# Reshaping a nanobody's interface with a ROK family protein

The starting design was a nanobody set against a mostly helical surface of a ROK family protein from Cytophagales.

Target sequence, possibly a single domain: MEELRAAAEAVRQQLNVPAFDEAAVQILAEFIEKQRHDIGDADKVNVVSALGSFLGECIIRAFGGCWIHNEAGVVGIQLGAHTFVRPFEHVDRQLTHGLAESVSGFYQSVPSRLTAQPARRLTWIPLPLPTTARRPLTR

Starting nanobody: EVQLVESGGGLVQPGRSLTLSCAASGFTSSFLRMGWYRQAPGKQRELVAAILGGRTNYADSVKGRFTISRDNAKNSIYLQMNSLRPEDTALYYCAASRLSPSGEQYWGQGTQVTVSS

Structure prediction before any mutation:
């Protein structure tokens, strides 16, 4: 975690942006789009690692969560109980496919990804009622 | 390896212009941040100008007088210095870093700029 935060700060300074916010993510998307055709294969791993660390810090500052390794060994951010996002992969997608897979689009999608998970949604009880609560009732 | 070679320094009168050049070898990516730093006698090295992917940054003391540019085909950056003042006298260093988690930075040996009557 501390290594990833340090890498993100180094990138913030190199991009000359003042903070890890939505405006910074928009600058990142524009930077990737302007430069992606000039990246050689030898540079891509380092660029993805650096810019993904920066994007991940922007996500943590806005939405919380923490860096983890998942069961497959992939580094990403755990958001709440059920959401795992992959900032490095989303940088790589924009580098490969352009603005159709933009990091700003990904950033904007994070709230939807948080609300899509099941446990909180499954707590709705169809009513007729509020009479009592509930359940041992043979239903 | 990355190597940086500066040129274009010299002695000039106040109000005149110079262009510094820095040729880089051992890399080809436009994601590499490059820039100019300067160090006057008895002072700390300070950023003068930097360029990364078309984005530029300037020290306040040179804004409007100095212009950084980059030629990716030649792996080179340039510093156009107009309206030179005696306080611009310094050893000017080219610097470069990759966009990487470590932020590794490379330095040239420097080229002297002296602004004096």
């Amino acid at each position: 975690m501390e290594e990833l935060r340090a890498a993100a700060e180094a990138v913030r300074q190199q991009l000359n942006v003042p903070a890890f916010d939505e405006a910074a993510v928009q600058i990142l998307a524009e930077f990737i789009e302007k430069q992606r055709h000039d990246i050689g294969d030898a540079d891509k791993v380092n660029v993805v690692s650096a810019l993904g660390s920066f994007l991940g810090e922007c996500i943590i500052r806005a939405f919380g969560g923490c860096w983890i390794h998942n069961e497959a060994g992939v580094v990403g951010i755990q958001l709440g109980a059920h959401t795992f996002v992959r900032p490095f992969e989303h940088v790589d997608r924009q580098l490969t496919h352009g603005l159709a897979e933009s990091v700003s689009g990904f950033y904007q999608s994070v709230p939807s990804r948080l609300t899509a998970q099941p446990a909180r949604r499954l707590t709705w009880i169809p009513l007729p009622l509020p009479t009592t609560a509930r359940r041992p009732l043979t239903r | 390896e990355v190597q940086l070679v500066e040129s274009g320094g010299g002695l000039v009168q106040p109000g005149r212009s110079l262009t510094l050049s820095c040729a880089a070898s051992g890399f080809t990516s436009s994601f590499l941040r490059m820039g100019w730093y300067r160090q006057a006698p008895g002072k700390q090295r300070e950023l003068v100008a930097a360029i990364l992917g078309g984005r530029t940054n300037y020290a306040d003391s040179v804004k409007g007088r100095f212009t950084i540019s980059r030629d990716n085909a030649k792996n080179s950056i340039y510093l156009q210095m107009n309206s030179l003042r005696p306080e611009d006298t310094a050893l000017y260093y080219c610097a470069a870093s990759r966009l990487s988690p470590s932020g590794e930075q490379y330095w040239g040996q420097g080229t002297q700029v002296t602004v004096s009557s």

All structures and binding changes described here were computed, not measured. Numbering is sequential along each chain and follows no antibody scheme.

In CDR1, binder F31 lay against target F31, Q35, I39 and V47, while binder S29 and S30 hydrogen-bonded to target D43 and Q35. CDR2 covered target Q14 to N16 and reached target I27 and F31. In CDR3, R98 formed a salt bridge with target D43, and binder L99 rested on target Q14 and F31.

## CDR3 beside target Q14

Step 1 changed S to K at position 97 and G to Y at position 103. Both original residues only grazed target Q14. The variant ranked lower than the starting design and was dropped. It could not be placed reliably on the target, so no contacts explain the loss.

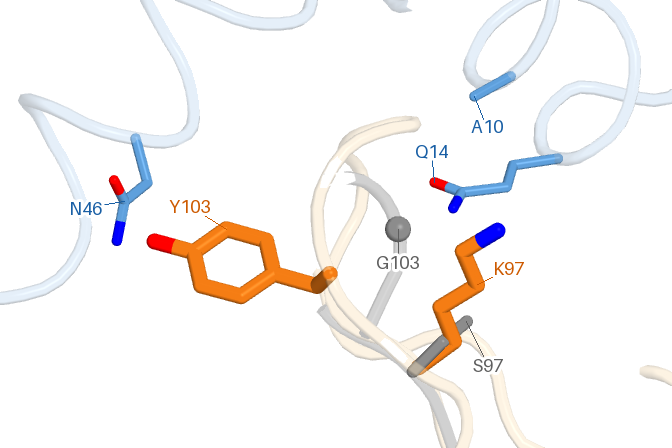
K97 and Y103 overlaid on the earlier pose near target A10, Q14 and N46, with old side chains gray, new ones orange and target residues blue. Throughout, dashed lines are the polar contacts of just the one model drawn; only those that persist from model to model count as bonds in the text.

## CDR1 and the hydrophobic patch

Step 2 changed F to W at position 31, where the phenyl ring met target F31, Q35, I39 and V47. This was predicted to boost binding greatly, and the variant became the running best. Tryptophan kept those contacts and added target D43 and L95. Its larger ring probably filled the patch more completely, outweighing losses elsewhere that included binder R98's salt bridge.

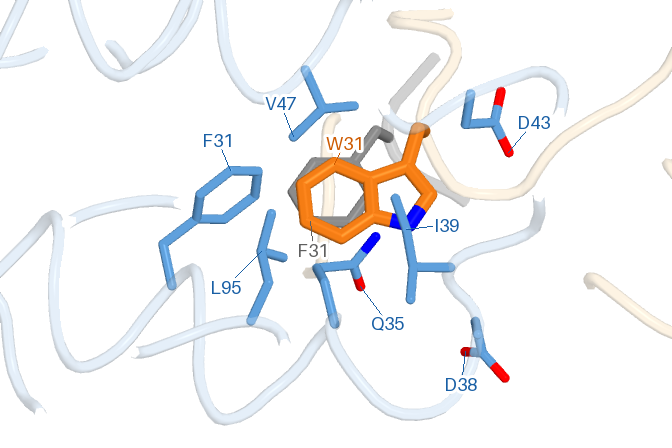
F to W at position 31, among target F31, Q35, I39, D43, V47 and L95.

## CDR2 and CDR3 around target Q14 and L15

Step 3 changed R to I at position 55, N to Q at 57 and S to G at 100. R55 had touched target I27 and hydrogen-bonded to the backbone of target L15 and N16. Binder N57 lay on target N16, and binder S100's backbone bonded to target Q14.

The combination came out ahead in the prediction and was carried forward. I55 settled against target L15 and F31, Q57 added a hydrogen bond to the target Q13 backbone, and G100 kept the bond to target Q14. This step alone could not apportion the credit.

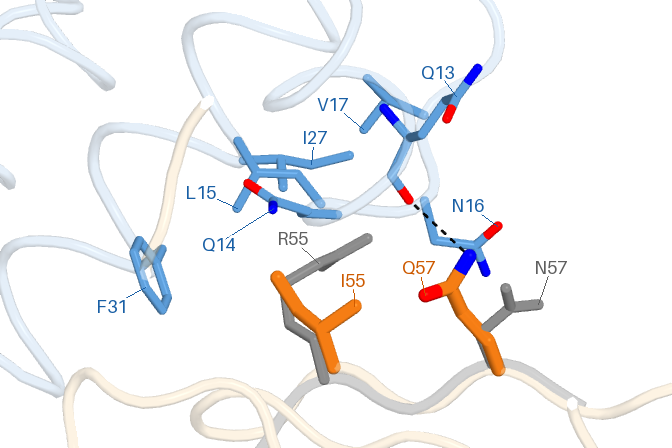
R to I at position 55 and N to Q at 57, beside target Q13, L15, N16 and F31.

Step 4 changed G to Q at position 53, I to R at 55 and L to V at 99. G53 had skimmed target F31, K34 and Q35, I55 touched target L15 and F31, and L99 reached target Q14, F31 and L51.

The variant ranked far lower. Q53 pressed on target F31 and Q35, and R55 bonded to the target L15 backbone. V99 kept a backbone bond to target N46 but lost leucine's packing. Crowding at 53 or the shorter reach at 99 may have been responsible.

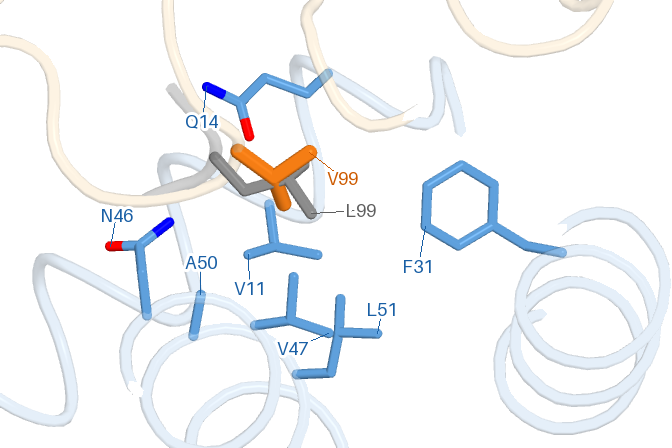
L to V at position 99, near target Q14, F31, N46 and L51.

Step 5 changed G to S at position 100, where glycine's backbone bonded to target Q14. The result was expected to be a much weaker binder. Serine lost that bond and only brushed target N46 and A50, while binder R98 and L99 lost contacts with target N46. In this version of CDR3, glycine's flexibility seemingly helped the loop settle.

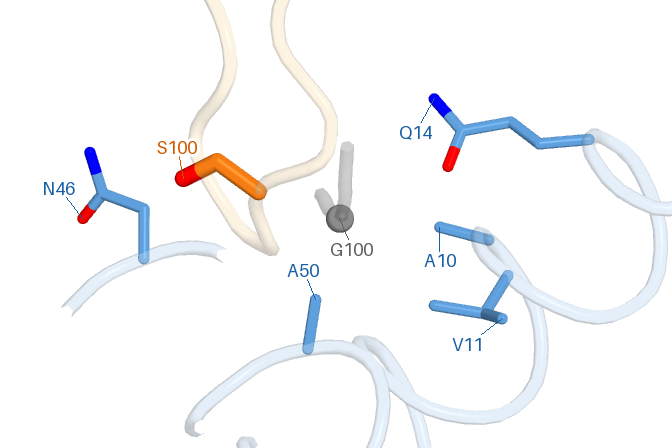
G to S at position 100, with target Q14, N46 and A50.

Step 6 changed S to R at position 29 and G to A at 100, residues that had hydrogen-bonded to target D43 and Q14, respectively. The pair was predicted to be very harmful. R29 scarcely reached target D43, despite their opposite charges. A100 touched target A7 and made backbone bonds to target Q14 and N46, but binder L99 shifted from target Q14 and F31 to V47 and A50. Either that shift or the lost serine bond could have mattered.

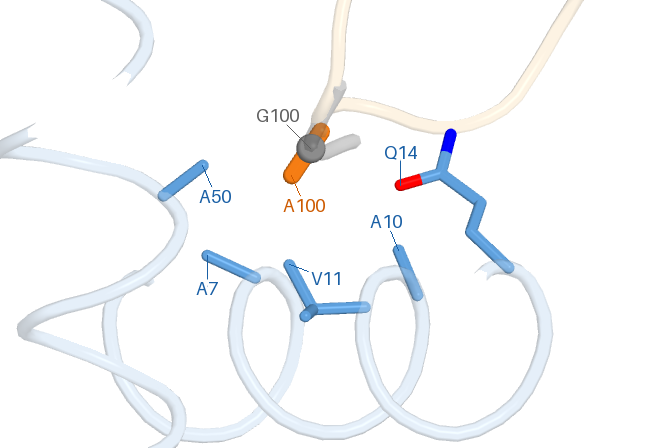
G to A at position 100, near target A7, Q14 and A50.

Step 7 changed I to R at position 55 and P to H at 101. The isoleucine had rested on target L15 and F31, the proline on target A7. This variant ranked higher and became the running best. R55 regained target I27 and the bond to the target L15 backbone. Binder S97 and the backbone of H101 both bonded to target Q14. Replacing proline frees a backbone NH and relaxes the chain, which may have helped CDR3 gather around that glutamine.

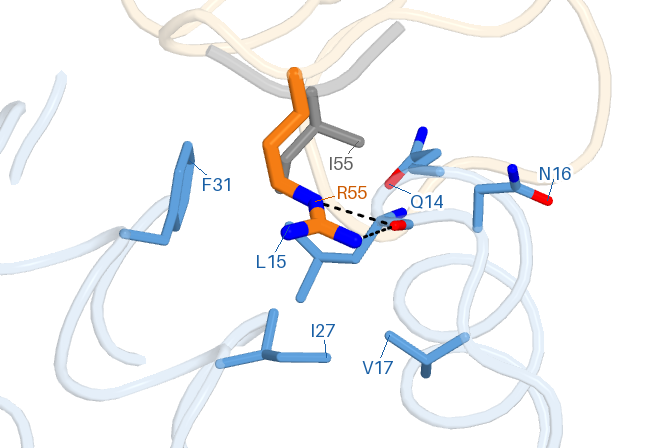
I to R at position 55, beside target L15, N16, I27 and F31.

Step 8 changed G to S at position 100 in this new background, where glycine still bonded to target Q14. The substitution was predicted to be harmless but no improvement, so glycine stayed. Serine kept the backbone bond and touched target A7 and A50. The contrast with step 5 suggests that tolerance here depended on context, plausibly on whether proline came next.

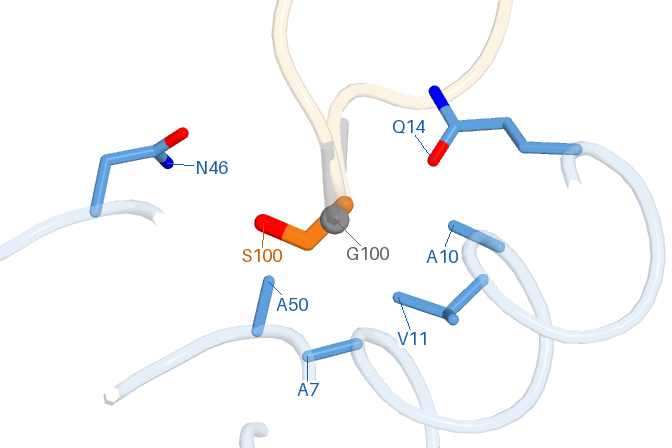
G to S at position 100, with target A7, Q14 and A50.

Step 9 changed R to F at position 55, where arginine touched target I27 and bonded to the target L15 backbone. The variant came out behind in the prediction. Phenylalanine lay against target I27 and F31, but its ring could not supply the hydrogen bond, and binder S30 lost a bond to target D38. The added nonpolar contact apparently did not repay these losses.

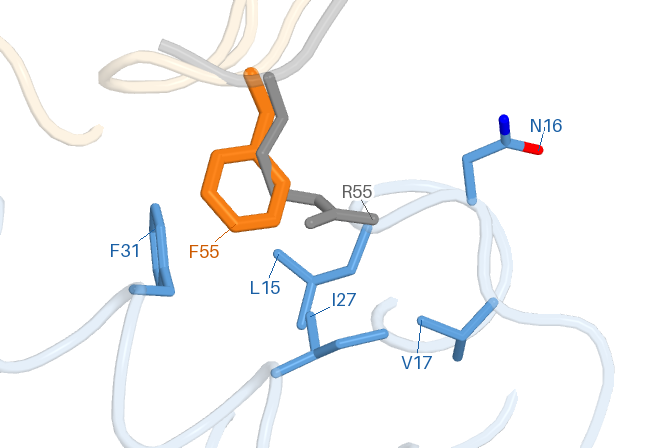
R to F at position 55, near target L15, I27 and F31.

## The hydrophobic patch and its neighbors

Step 10 changed W to P at position 31 and H to P at 101. W31 had spanned the patch out to target L95, and H101's backbone bonded to target Q14. Predicted binding diminished sharply. P31 retained only target F31, Q35 and I39, while P101 traded its bond for contact with target A7. Binder S30 and S97 also lost hydrogen bonds, suggesting that both loops were disturbed.

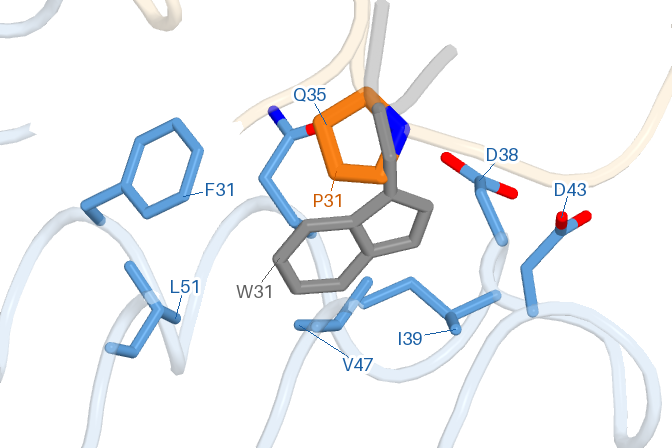
W to P at position 31, facing target F31, Q35, I39 and V47.

Step 11 changed R to F at position 55, Q to N at 57 and H to P at 101. R55 had bonded to target L15, Q57 touched target N16, and H101 bonded to target Q14. The design ranked far below the running best. N57 still met target N16, but F55 and P101 offered only packing, and binder S97 released target Q14. The larger drop than in step 9 suggests an added cost at 57 or 101.

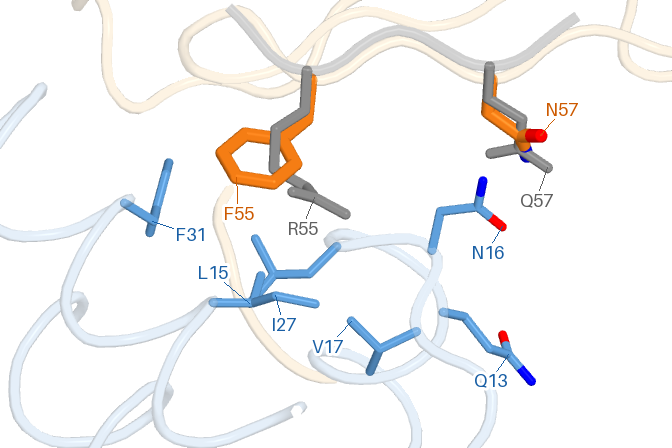
R to F at position 55 and Q to N at 57, beside target L15, N16, I27 and F31.

Step 12 changed W to I at position 31, Q to N at 57 and G to S at 100. The old residues had engaged the hydrophobic patch, target N16 and target Q14, respectively. The variant fell far behind in the prediction. N57 and S100 preserved their contacts, but I31 missed target D43 and L95, and binder S29 and S30 lost their hydrogen bonds. Since S100 alone had been tolerated in this background, the smaller residue at 31 was the likeliest cause.

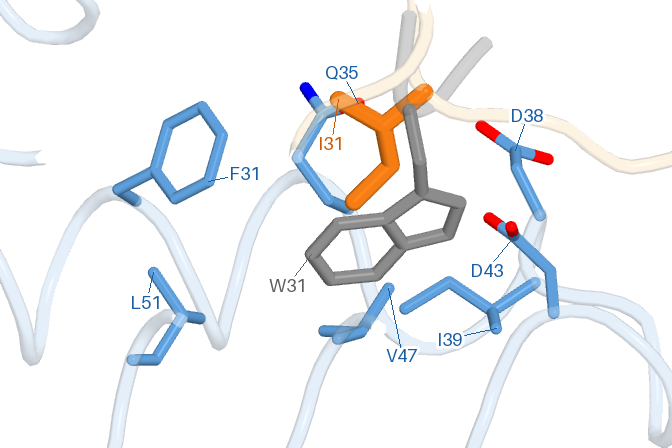
W to I at position 31, among target F31, Q35, I39 and V47.

## CDR2 against target F31 and Q35

Step 13 changed G to L at position 53, where glycine made only glancing contact with target F31, K34 and Q35. This single substitution was predicted to be very harmful. Leucine lay against target F31 and Q35, but binder S30 lost its backbone bond to target Q35, and W31 lost target D43. The extra bulk probably nudged CDR1 out of place, so that new contacts came at the expense of better ones.

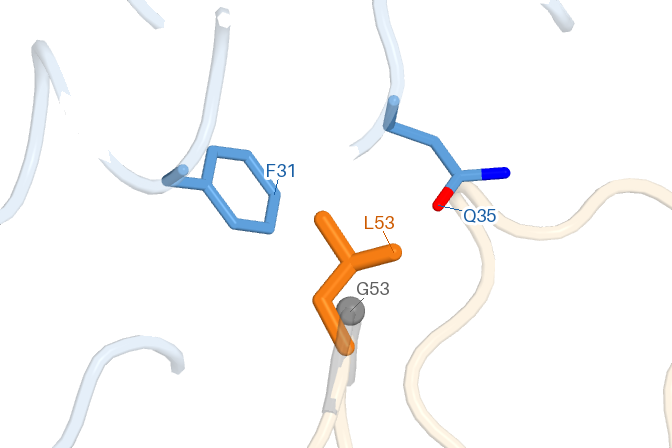
G to L at position 53, with target F31 and Q35.

## Across the interface, from target D43 to Q14

Step 14 changed S to D at position 29 and S to R at 97. These serines had hydrogen-bonded to target D43 and Q14, respectively. A much weaker binder was expected. D29 put a negative charge beside negative target D43, and R97 hardly engaged target Q14. Charge repulsion and the loss of small, well-placed hydroxyls were both plausible causes.

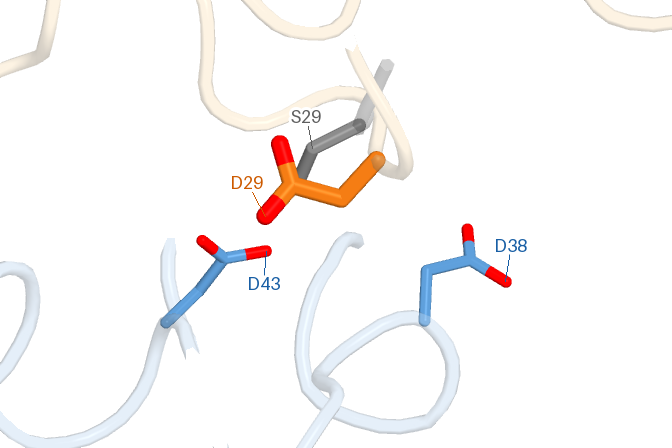
S to D at position 29, near target D38 and D43.

Step 15 changed L to I at position 52, S to M at 97 and L to Y at 99. L52 had touched target Q14 and F31, S97 bonded to target Q14, and L99 lay on target F31 and L51. The variant ranked far lower. No dependable arrangement of the complex emerged, so crowding by the larger CDR3 residues remained a guess.

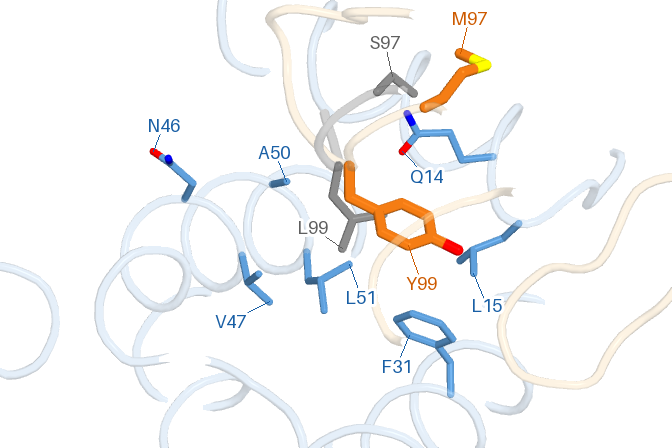
L to Y at position 99 and S to M at 97, with target Q14, F31, N46 and L51.

Step 16 changed W to A at position 31, Q to N at 57 and H to P at 101, replacing residues that met the patch, target N16 and target Q14. The set was predicted to diminish binding greatly. A31 reached only target I39, N57 stayed on target N16, and P101 touched target A6 and A7 instead of Q14. Binder R98 regained its salt bridge, apparently too little to offset a largely vacated patch.

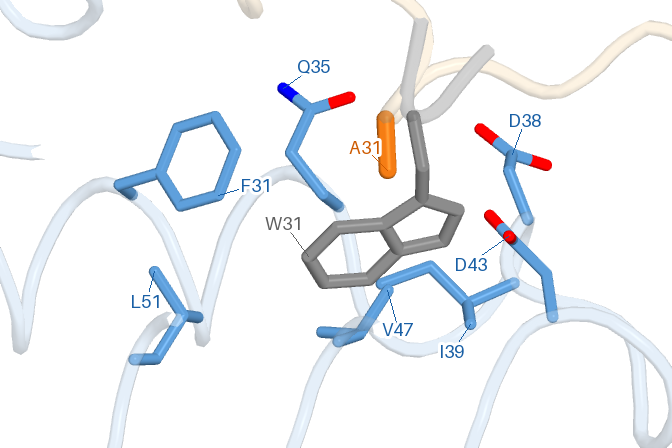
W to A at position 31, facing target F31, Q35, I39 and V47.

Step 17 changed G to L at position 53 and R to G at 98. G53 had sat lightly by target F31, K34 and Q35, while R98 touched target N46 and bonded through its backbone to target Q14. The pair came out far behind in the prediction. G98 kept the backbone bond, but L53 again met target F31 and Q35 as CDR1 lost contacts. Leucine alone had been very costly, so R98's own value stayed unclear.

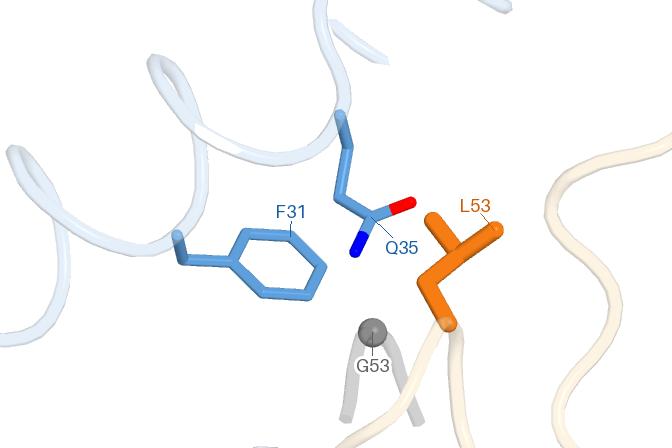
G to L at position 53, beside target F31 and Q35.

Step 18 changed W to G at position 31, R to I at 55 and H to P at 101. W31 had covered the patch, while the other two bonded to target L15 and Q14. This design ranked far below the running best. Its position on the target was too uncertain to read contacts from, though the outcome matched those of the other variants that gave up the tryptophan.

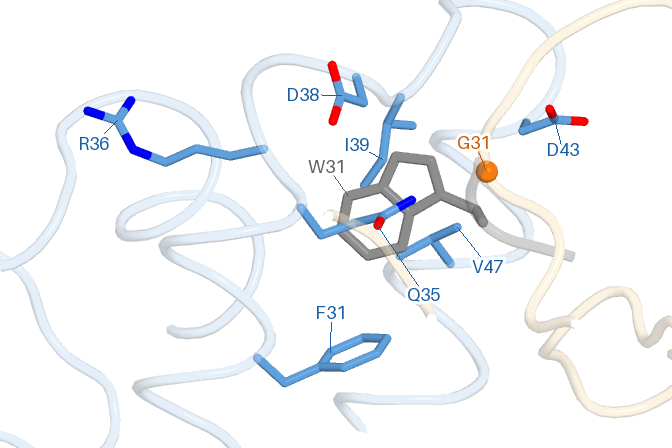
W to G at position 31, with target F31, Q35, I39, D43 and V47.

## The whole interface

The best design overall came from step 7 and ranked far higher than the start, with a confidently predicted interface. It carried F to W at position 31, N to Q at 57, S to G at 100 and P to H at 101.

Final nanobody: EVQLVESGGGLVQPGRSLTLSCAASGFTSSWLRMGWYRQAPGKQRELVAAILGGRTQYADSVKGRFTISRDNAKNSIYLQMNSLRPEDTALYYCAASRLGHSGEQYWGQGTQVTVSS

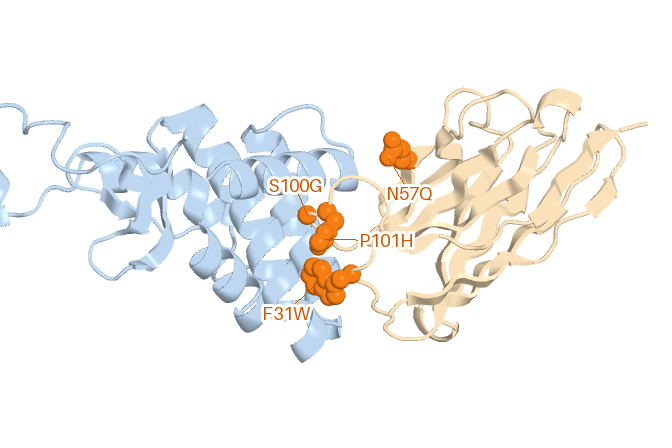
The final complex, with the target pale blue, the binder pale orange and side chains that differ from the start as orange spheres.

The predictions favored a large aromatic residue at binder position 31, with tryptophan covering the patch around target F31, I39, V47 and L95. They also favored a CDR3 that hydrogen-bonded to target Q14 through S97 and the backbones of R98, G100 and H101. Glycine suited position 100, with serine tolerated in the design carrying R55 and H101. At 55, arginine's bond to the target backbone seemed preferable to phenylalanine's packing. Serine at 29, leucines at 52 and 99 and glutamine at 57 completed the favored surface, although none was tested alone.

The clearest thing to avoid was bulk at position 53. The predictions also went against combinations that shrank residue 31, restored proline at 101, lengthened residue 97 or placed an acidic side chain beside target D43.